# Substitutions in a minibinder against an SMI1 / KNR4 family protein

The target was a bacterial SMI1 / KNR4 family protein.

Target sequence: MELTKAEIKLLRKAYSVMADTHRKYHPESEKDISEFENKFEPIPSEYRYLLKEFGGCHFVDPWIFTLEELGCEYPAFIANCTDDEENNISNNTVFPIGGLGDGSLVCILKETDKIVVLPHDVYVTSVDDLEIIAESFKELVFALAEQGIELDNQIK

Starting binder sequence: MRRYERGARYTLKEVLEIGAELLAEFPPEIADEIRKRALREARENRFKSWQIIERFIELVEEER

Predicted complex (target, then binder):
């Protein structure tokens, strides 16, 4: 993901106003990212960039997993995958990147790079039935960042 | 239209519009105070969008 100077400034602003009481949103080390990737699979490039240069985030819902959160959420996702050939929702088709407060996952759809919701309370077996909430990871992050900044403006 | 649906997702713009409608009956100073309180709590406690609307309703009822 290549960002303009204006885009970097906007993201830095969003991180500066984000609630971060436990200081968990920070750039991740290349070593830790590589350890995850060696154990599981490559992280989609735009998400990998965010993790390395900024970290995870929670500007507004949905939140984007930190590497530590991904380290827990990714194996949990794999453990719930079935080998039912009617069900094409798996690590071959989606990559989990974040969460909603109801337990639903937010994922990158590997075929199209669109951002989809994997609901917690409805049995869905096809990626074609998933709700699309953004056209790309970058689009999602900037939409969330802009909302985080606006929220801060409304509070002041 | 509908004010809100529990469990539904709303953009921040939609939340603020619904909040403004709820607060229209109050003087601007009081409305501003309620709005800021609800939004600060939402950010601090990571409310889902529909929960922010519920918080507006609660604070409006308390003010009445």
């Amino acid at each position: 993901m290549e960002l303009t100077k204006a885009e970097i400034k906007l993201l830095r602003k969003a991180y500066s106003v984000m609630a971060d009481t436990h200081r968990k949103y920070h750039p991740e080390s290349e070593k830790d990212i590589s350890e995850f990737e060696n154990k599981f699979e490559p992280i989609p490039s735009e998400y990998r960039y965010l993790l390395k240069e900024f970290g995870g985030c929670h500007f507004v819902d949905p939140w984007i997993f930190t590497l530590e959160e991904l380290g827990c959420e990714y194996p949990a996702f794999i453990a719930n995958c079935t080998d039912d050939e009617e069900n094409n929702i798996s690590n071959n088709t989606v990559f989990p990147i974040g969460g909603l407060g109801d337990g639903s996952l937010v994922c990158i759809l590997k075929e199209t790079d669109k951002i989809v919701v994997l609901p917690h309370d409805v049995y869905v077996t096809s990626v074609d039935d998933l709700e699309i909430i953004a056209e790309s990871f970058k689009e999602l992050v900037f939409a969330l960042a802009e909302q985080g900044i606006e929220l801060d403006n409304q509070i002041k | 239209m509908r004010r809100y649906e529990r469990g539904a997702r709303y953009t921040l713009k939609e939340v603020l519009e619904i909040g403004a409608e709820l607060l229209a009956e109050f003087p601007p100073e009081i409305a501003d105070e309620i709005r800021k309180r609800a939004l600060r709590e939402a950010r601090e406690n990571r409310f889902k969008s529909w929960q922010i609307i519920e918080r507006f309703i609660e604070l409006v009822e308390e003010e009445r």

All structures and changes in binding described here were computational predictions, and none was confirmed by measurement.

## Lys36Thr and Leu39Val

Lys36Thr and Leu39Val, in the binder's second helix, greatly weakened predicted binding. Lys36 had rested against target Ile155 and Lys156 and hydrogen-bonded to the latter's backbone, while Leu39 had packed against target Leu151, Gln154 and Ile155. The mutant could not be placed reliably on the target. Shorter, β-branched side chains may have lacked reach or suited the helix poorly, but their effects were not separated.

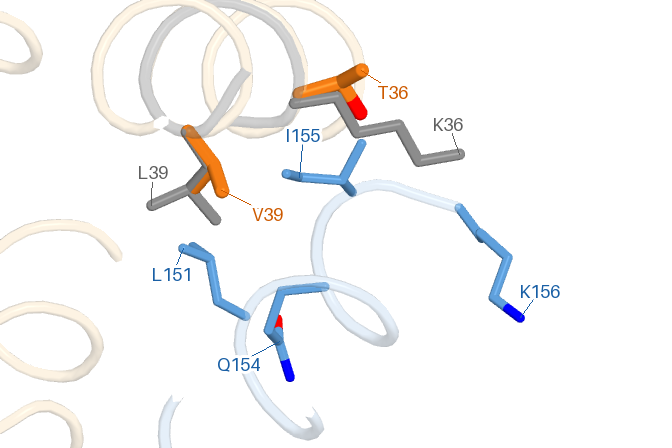
Leu39Val and Lys36Thr overlaid on the earlier pose, with old side chains gray, new ones orange, and target Leu151, Gln154, Ile155 and Lys156 blue. Each close-up shows one of several predicted models, with close polar atoms joined by dashes; a bond that most other predictions lack is treated as absent in the text.

## Arg9Lys and Arg40Ala

With Arg9Lys and Arg40Ala, computed affinity worsened. Arg9, in a binder loop, had contacted target Leu100 and formed a salt bridge with Glu131. Binder Arg40 had lain against target Ile155 and hydrogen-bonded to its backbone. Lysine retained the charge, whereas alanine removed both charge and reach, but the modelled arrangement was too uncertain to show which contacts survived.

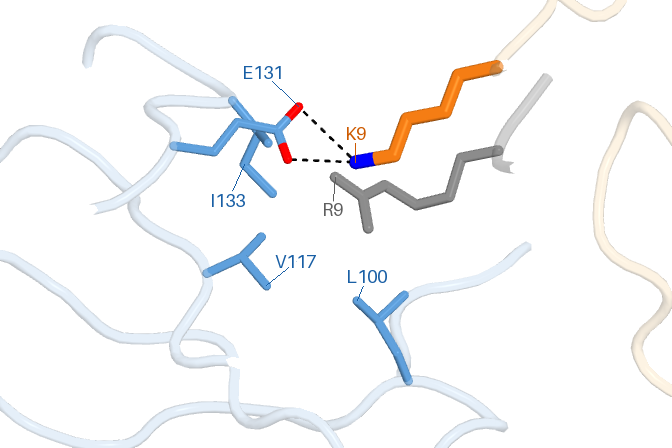
Arg9Lys with target Leu100, Val117, Glu131 and Ile133.

## Leu16Ser and Arg43Met

Next to the starting design, the mutant carrying Leu16Ser and Arg43Met was predicted to bind far worse. Leu16, in the binder's first helix, had contacted target Gln154. Arg43, in the second, had formed a salt bridge with target Asp152, hydrogen-bonded to the Val17 backbone and packed against Leu151 and Ile155. No dependable binding mode emerged; lost nonpolar surface, lost charge or both may have been responsible.

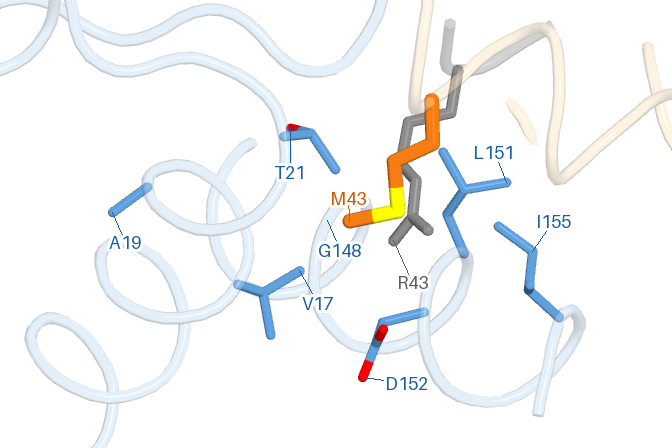
Arg43Met with nearby target residues, including Val17, Leu151, Asp152 and Ile155.

## Arg43Asn

Following Arg43Asn, the modelled complex showed impaired binding. Asparagine still met target Leu151 and Ile155 but made neither the Asp152 salt bridge nor the Val17 hydrogen bond. Binder Lys36 also lost its packing with target Lys156, as did Leu39 with Ile155. A short, neutral amide appeared to be a poor replacement for a long cation facing aspartate.

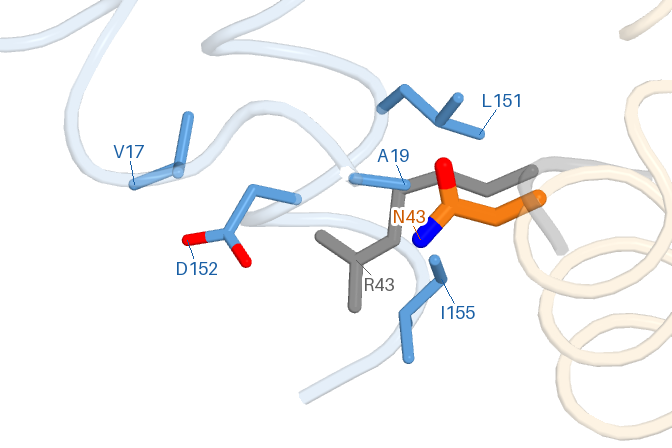
Arg43Asn with target Val17, Ala19, Leu151, Asp152 and Ile155.

## Lys48Asn

Lys48Asn, in a binder loop, was predicted to favor binding, and this mutant became the best design so far. Lysine had contacted only target Gly101, whereas asparagine also reached Asp61. The neighboring binder residue, Ser49, gained backbone and side-chain hydrogen bonds to Asp61, although binder Lys36 no longer packed against target Lys156. The benefit may have come from presenting the start of the third helix to the carboxylate, a good hydrogen-bond acceptor.

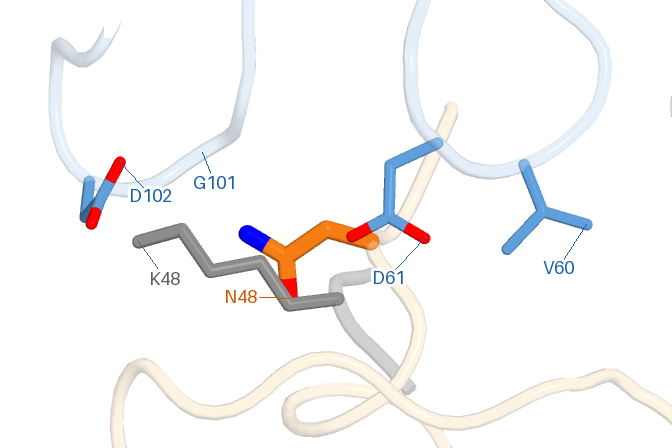
Lys48Asn with target Val60, Asp61, Gly101 and Asp102.

## Arg46Gly

Arg46Gly left the binder's predicted hold looser than that of the best design so far. This loop arginine had lain against target Tyr25 and His58, while sitting near the similarly charged Lys24. Glycine only grazed His58. Losing contact with the two rings probably outweighed any relief from repulsion.

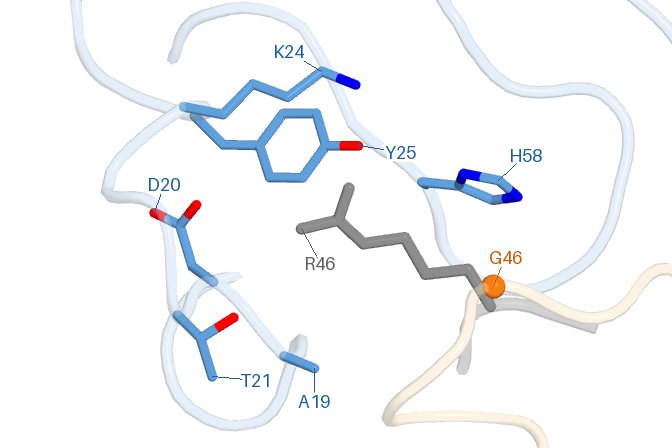
Arg46Gly with nearby target residues, including Lys24, Tyr25 and His58.

## Arg43Lys

Arg43Lys left predicted binding about the same and was not carried forward. Lysine kept the salt bridge with target Asp152 and the Ile155 contact, exchanged Leu151 for Met18, and added a hydrogen bond to the Val17 backbone. Binder Arg40 lost its hydrogen bond to target Ile155, while binder Arg46 gained one to target His58 and lay near Arg23 instead of Lys24. Taken with Arg43Asn, this suggested that position 43 needed a long, positive side chain.

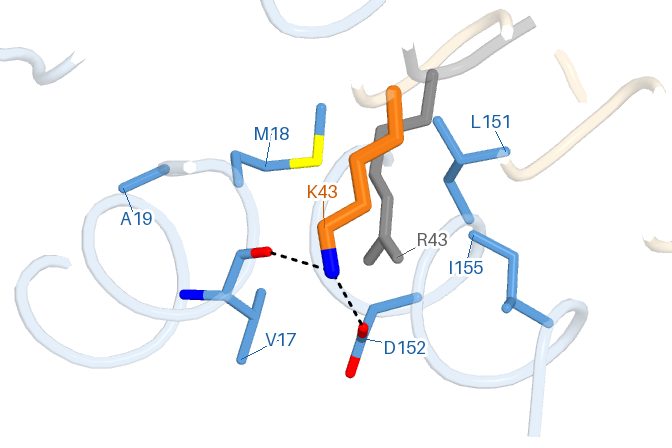
Arg43Lys with target Val17, Met18, Ala19, Leu151, Asp152 and Ile155.

## Lys36Arg and Asn48Pro

With Lys36Arg and Asn48Pro, computed affinity improved, and both substitutions were carried forward. Arginine packed against target Ile155 as lysine had. Proline stayed against target Gly101 but gave up Asp61, and binder Arg40 lost its hydrogen bond to the Ile155 backbone. These contacts did not explain the gain, and this mutant alone could not assign it to either substitution.

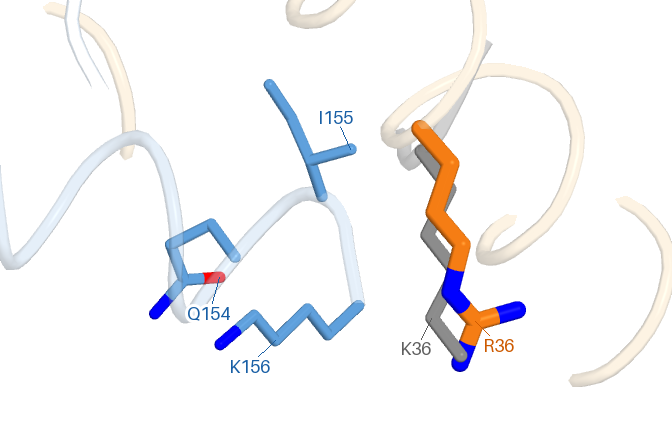
Lys36Arg with target Gln154, Ile155 and Lys156.

## Leu12Asn and Glu44Lys

Compared with the best design so far, the mutant carrying Leu12Asn and Glu44Lys was predicted to bind much worse. Leu12, in the binder's first helix, had nestled against target Gln147, Glu150 and Leu151, with a backbone hydrogen bond to Gln147. Binder Glu44 had only brushed target Ala19. The mutant's placement was uncertain. A polar amide in leucine's packing site was a plausible cause, although the charge reversal could also have contributed.

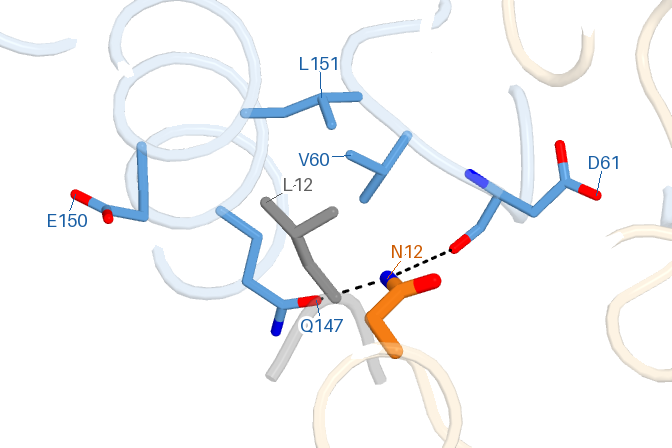
Leu12Asn with target Val60, Asp61, Gln147, Glu150 and Leu151.

## Arg46Gly alongside Arg36 and Pro48

When Arg46Gly was repeated in the updated design, the modelled complex again showed impaired binding. Here arginine had packed against target Tyr25 and His58 and hydrogen-bonded to Tyr25, still close to Lys24. Glycine made a backbone hydrogen bond to His58, which apparently did not compensate for the missing side chain.

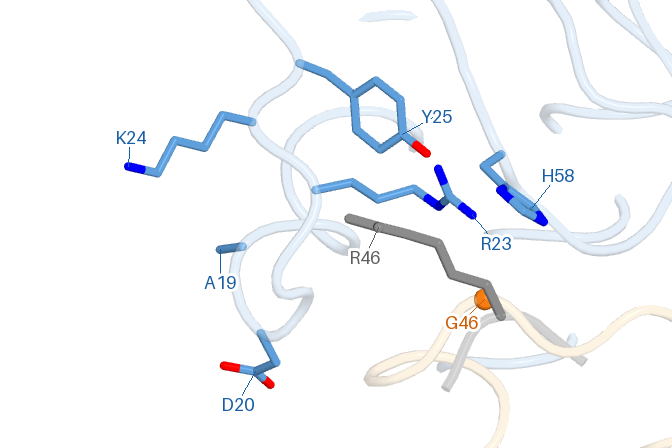
Arg46Gly with target Ala19, Asp20, Arg23, Lys24, Tyr25 and His58.

## Arg35Tyr and Arg46Asn

Together, Arg35Tyr and Arg46Asn appeared strongly unfavorable to predicted binding. Arg35, in the binder's second helix, had hydrogen-bonded to both the backbone and side chain of target Gln154. Tyrosine packed there but kept only the side-chain bond. Asn46 retained contact with target His58 and lost Tyr25. Either loss may have mattered, and a new hydrogen bond from binder Arg36 to the target Ile155 backbone did not rescue the mutant.

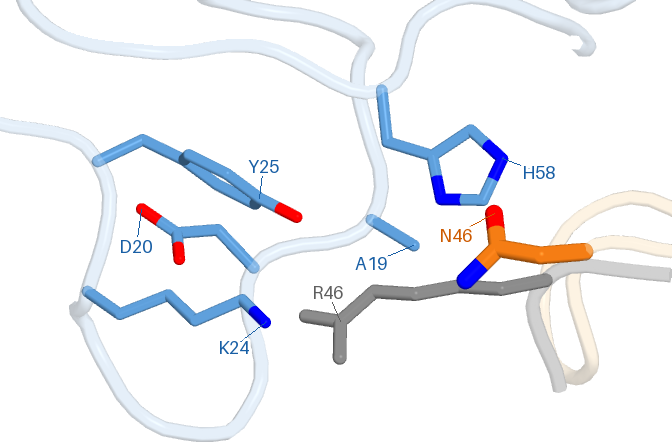
Arg46Asn with target Ala19, Asp20, Lys24, Tyr25 and His58.

## Leu39Ile and Phe47His

Leu39Ile and Phe47His left the predicted hold on the target much looser. Isoleucine contacted target Leu151, Gln154 and Ile155, as leucine had, and binder loop residue 47 remained in marginal contact with target Val60. However, binder Leu12 lost its backbone hydrogen bond to target Gln147. The local contacts explained little; β-branching in the helix or a more polar ring in the loop may have altered the fit.

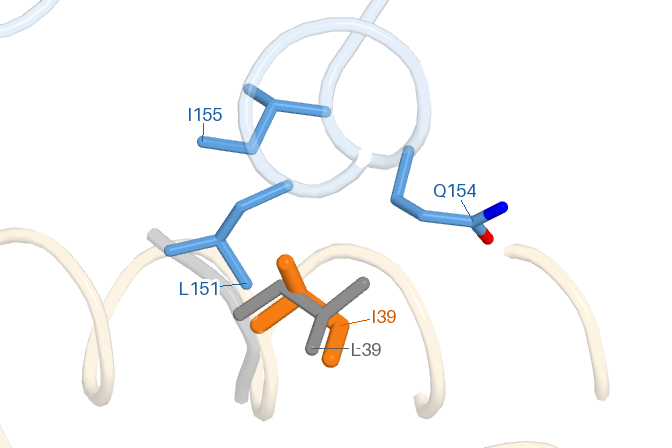
Leu39Ile with target Leu151, Gln154 and Ile155.

## Pro48Asn

Pro48Asn in the binder weakened predicted binding. Asparagine regained contact with target Asp61 and kept Gly101, so lost packing was not the explanation. Because Arg36 remained in place, this reversal showed that proline itself contributed in this background, perhaps by restricting the loop to a shape suited to the target.

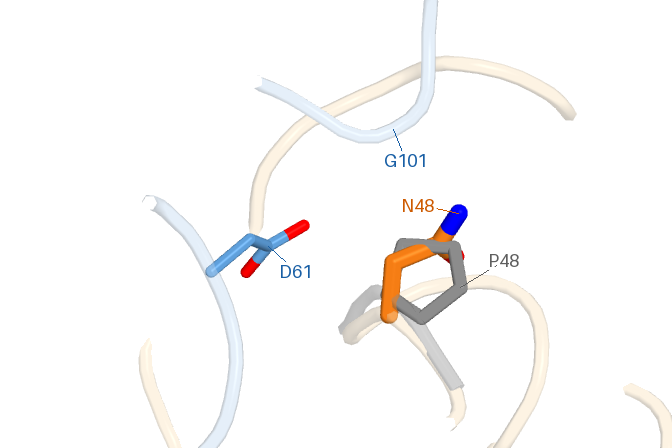
Pro48Asn with target Asp61 and Gly101.

## Asn45Tyr

With Asn45Tyr, computed affinity fell sharply. Neither side chain, at the end of the binder's second helix, made a persistent target contact. Nevertheless, binder Pro48 lost its packing with target Gly101, and Ser49 lost its hydrogen bonds to target Asp61. The bulky ring probably acted indirectly, by reshaping the adjoining loop.

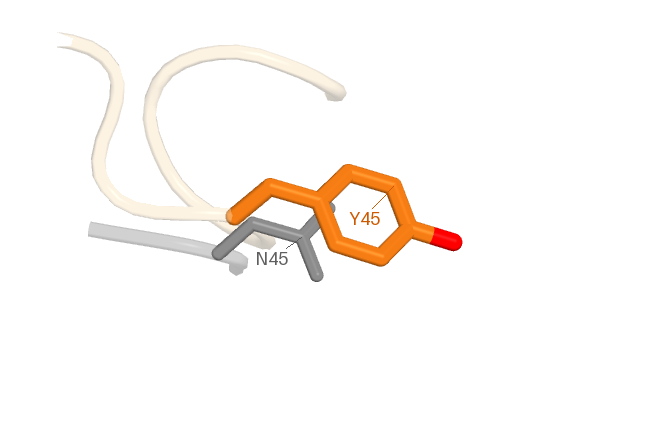
Asn45Tyr, with no target residue close enough to be drawn.

## Arg46Gly and Glu54Asp

Relative to the best design so far, the mutant carrying Arg46Gly and Glu54Asp was predicted to bind far worse. Glycine gave up arginine's interactions with target Tyr25 and only skimmed His58 and Asp61. Position 54, in the binder's third helix, had no stable target contact before or after. Binder Arg43 gained contact with target Ala19, but Ser49 lost its hydrogen bonds to Asp61. The decline exceeded that of Arg46Gly alone, suggesting an added cost from aspartate, which favors helices less than glutamate.

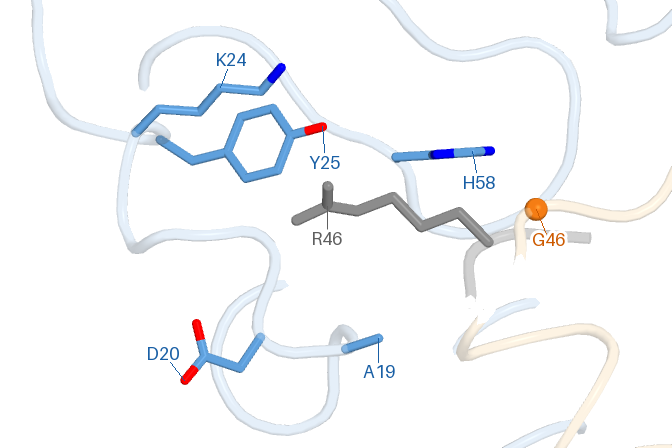
Arg46Gly with target Ala19, Asp20, Lys24, Tyr25 and His58.

## Glu44Leu

Following Glu44Leu, the modelled complex showed weaker binding. Glutamate, in the binder's second helix, had scarcely reached target Ala19. Leucine packed against target His22, and binder Arg40 recovered its hydrogen bond to the target Ile155 backbone. These added contacts left the decline unexplained.

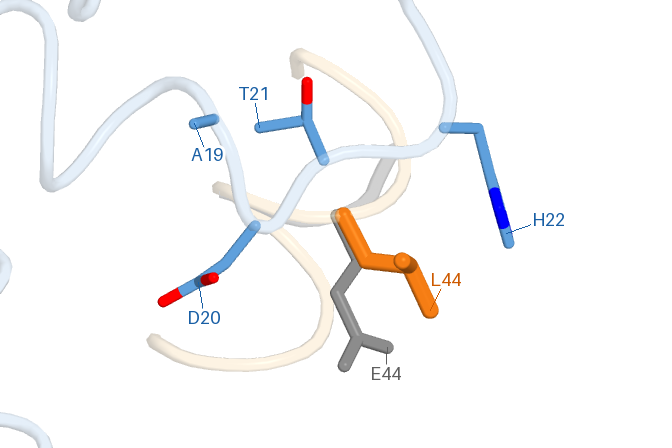
Glu44Leu with target Ala19, Asp20, Thr21 and His22.

## Tyr10His and Leu39Trp

Placed in the best design so far, Tyr10His and Leu39Trp were predicted to be highly unfavorable to binding. Binder loop residue 10 stayed at the fringe of target Asp61. Tryptophan packed against target Leu151 and Gln154 and hydrogen-bonded to the latter, but lost Ile155. The binder shifted: its Leu12 lost contact with Leu151 and the hydrogen bond to target Gln147, and its Arg35 lost a hydrogen bond to Gln154. The indole may have been too large, although it was not tested alone.

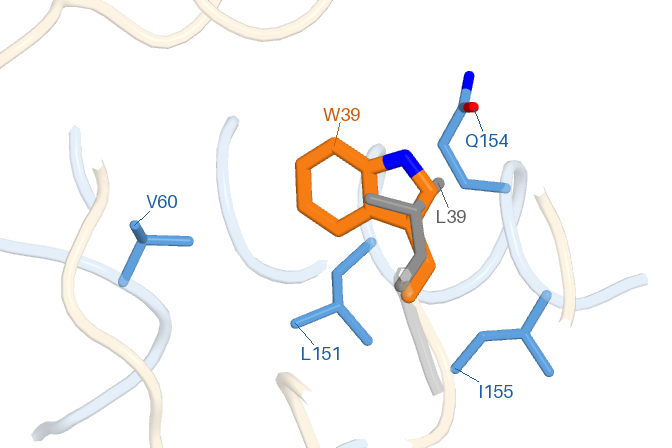
Leu39Trp with target Val60, Leu151, Gln154 and Ile155.

## Gly7Ala and Ile52Val

Gly7Ala and Ile52Val greatly loosened the binder's predicted hold. Binder loop residue 7 lightly touched target Asp102 in both forms, while shortening Ile52, in the third helix, removed a faint contact with target Val60. Such small changes did not account for the result; altered loop geometry or internal packing remained possible.

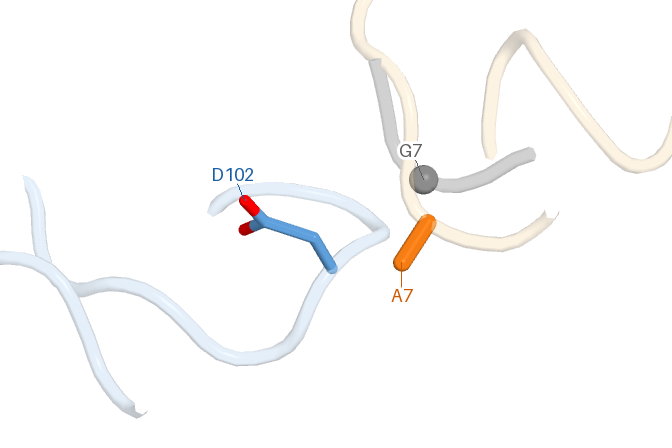
Gly7Ala with target Asp102.

## Final design and interface preferences

The best design overall came from the Lys36Arg and Asn48Pro mutant. It differed from the start by Lys36Arg and Lys48Pro, was predicted to bind far better, and had a confidently modelled interface.

Final binder sequence: MRRYERGARYTLKEVLEIGAELLAEFPPEIADEIRRRALREARENRFPSWQIIERFIELVEEER

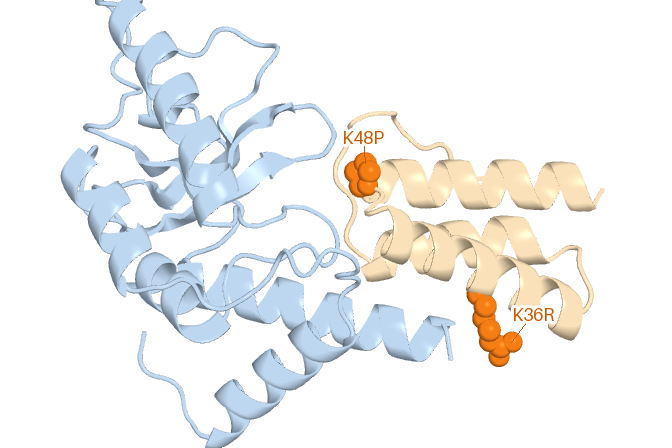
The final complex, with the target pale blue, the binder pale orange and side chains that differ from the start as orange spheres.

The predictions favored leucines at binder positions 12, 16 and 39, packed along the target's helical surface from Gln147 to Ile155. Around them, binder Arg35 hydrogen-bonded to target Gln154, Arg36 and Arg40 covered target Ile155, and Arg9 paired with target Glu131. Support for these positions came from contacts and paired substitutions, so their individual requirements remained tentative.

Single substitutions gave firmer guidance. The predictions favored arginine or lysine at binder position 43, facing target Asp152; arginine over glycine at 46, against target Tyr25 and His58; and proline at 48, against target Gly101, with binder Ser49 hydrogen-bonded to target Asp61.

They argued against removing the charge at 43, stripping the side chain at 46, or introducing leucine at 44 or tyrosine at 45, and less directly against β-branched or bulky residues at 39. Additional contacts did not reliably improve predicted binding, and mutants that lost the hydrogen bonds from binder Ser49 to target Asp61, or from binder Leu12 to target Gln147, fared far worse.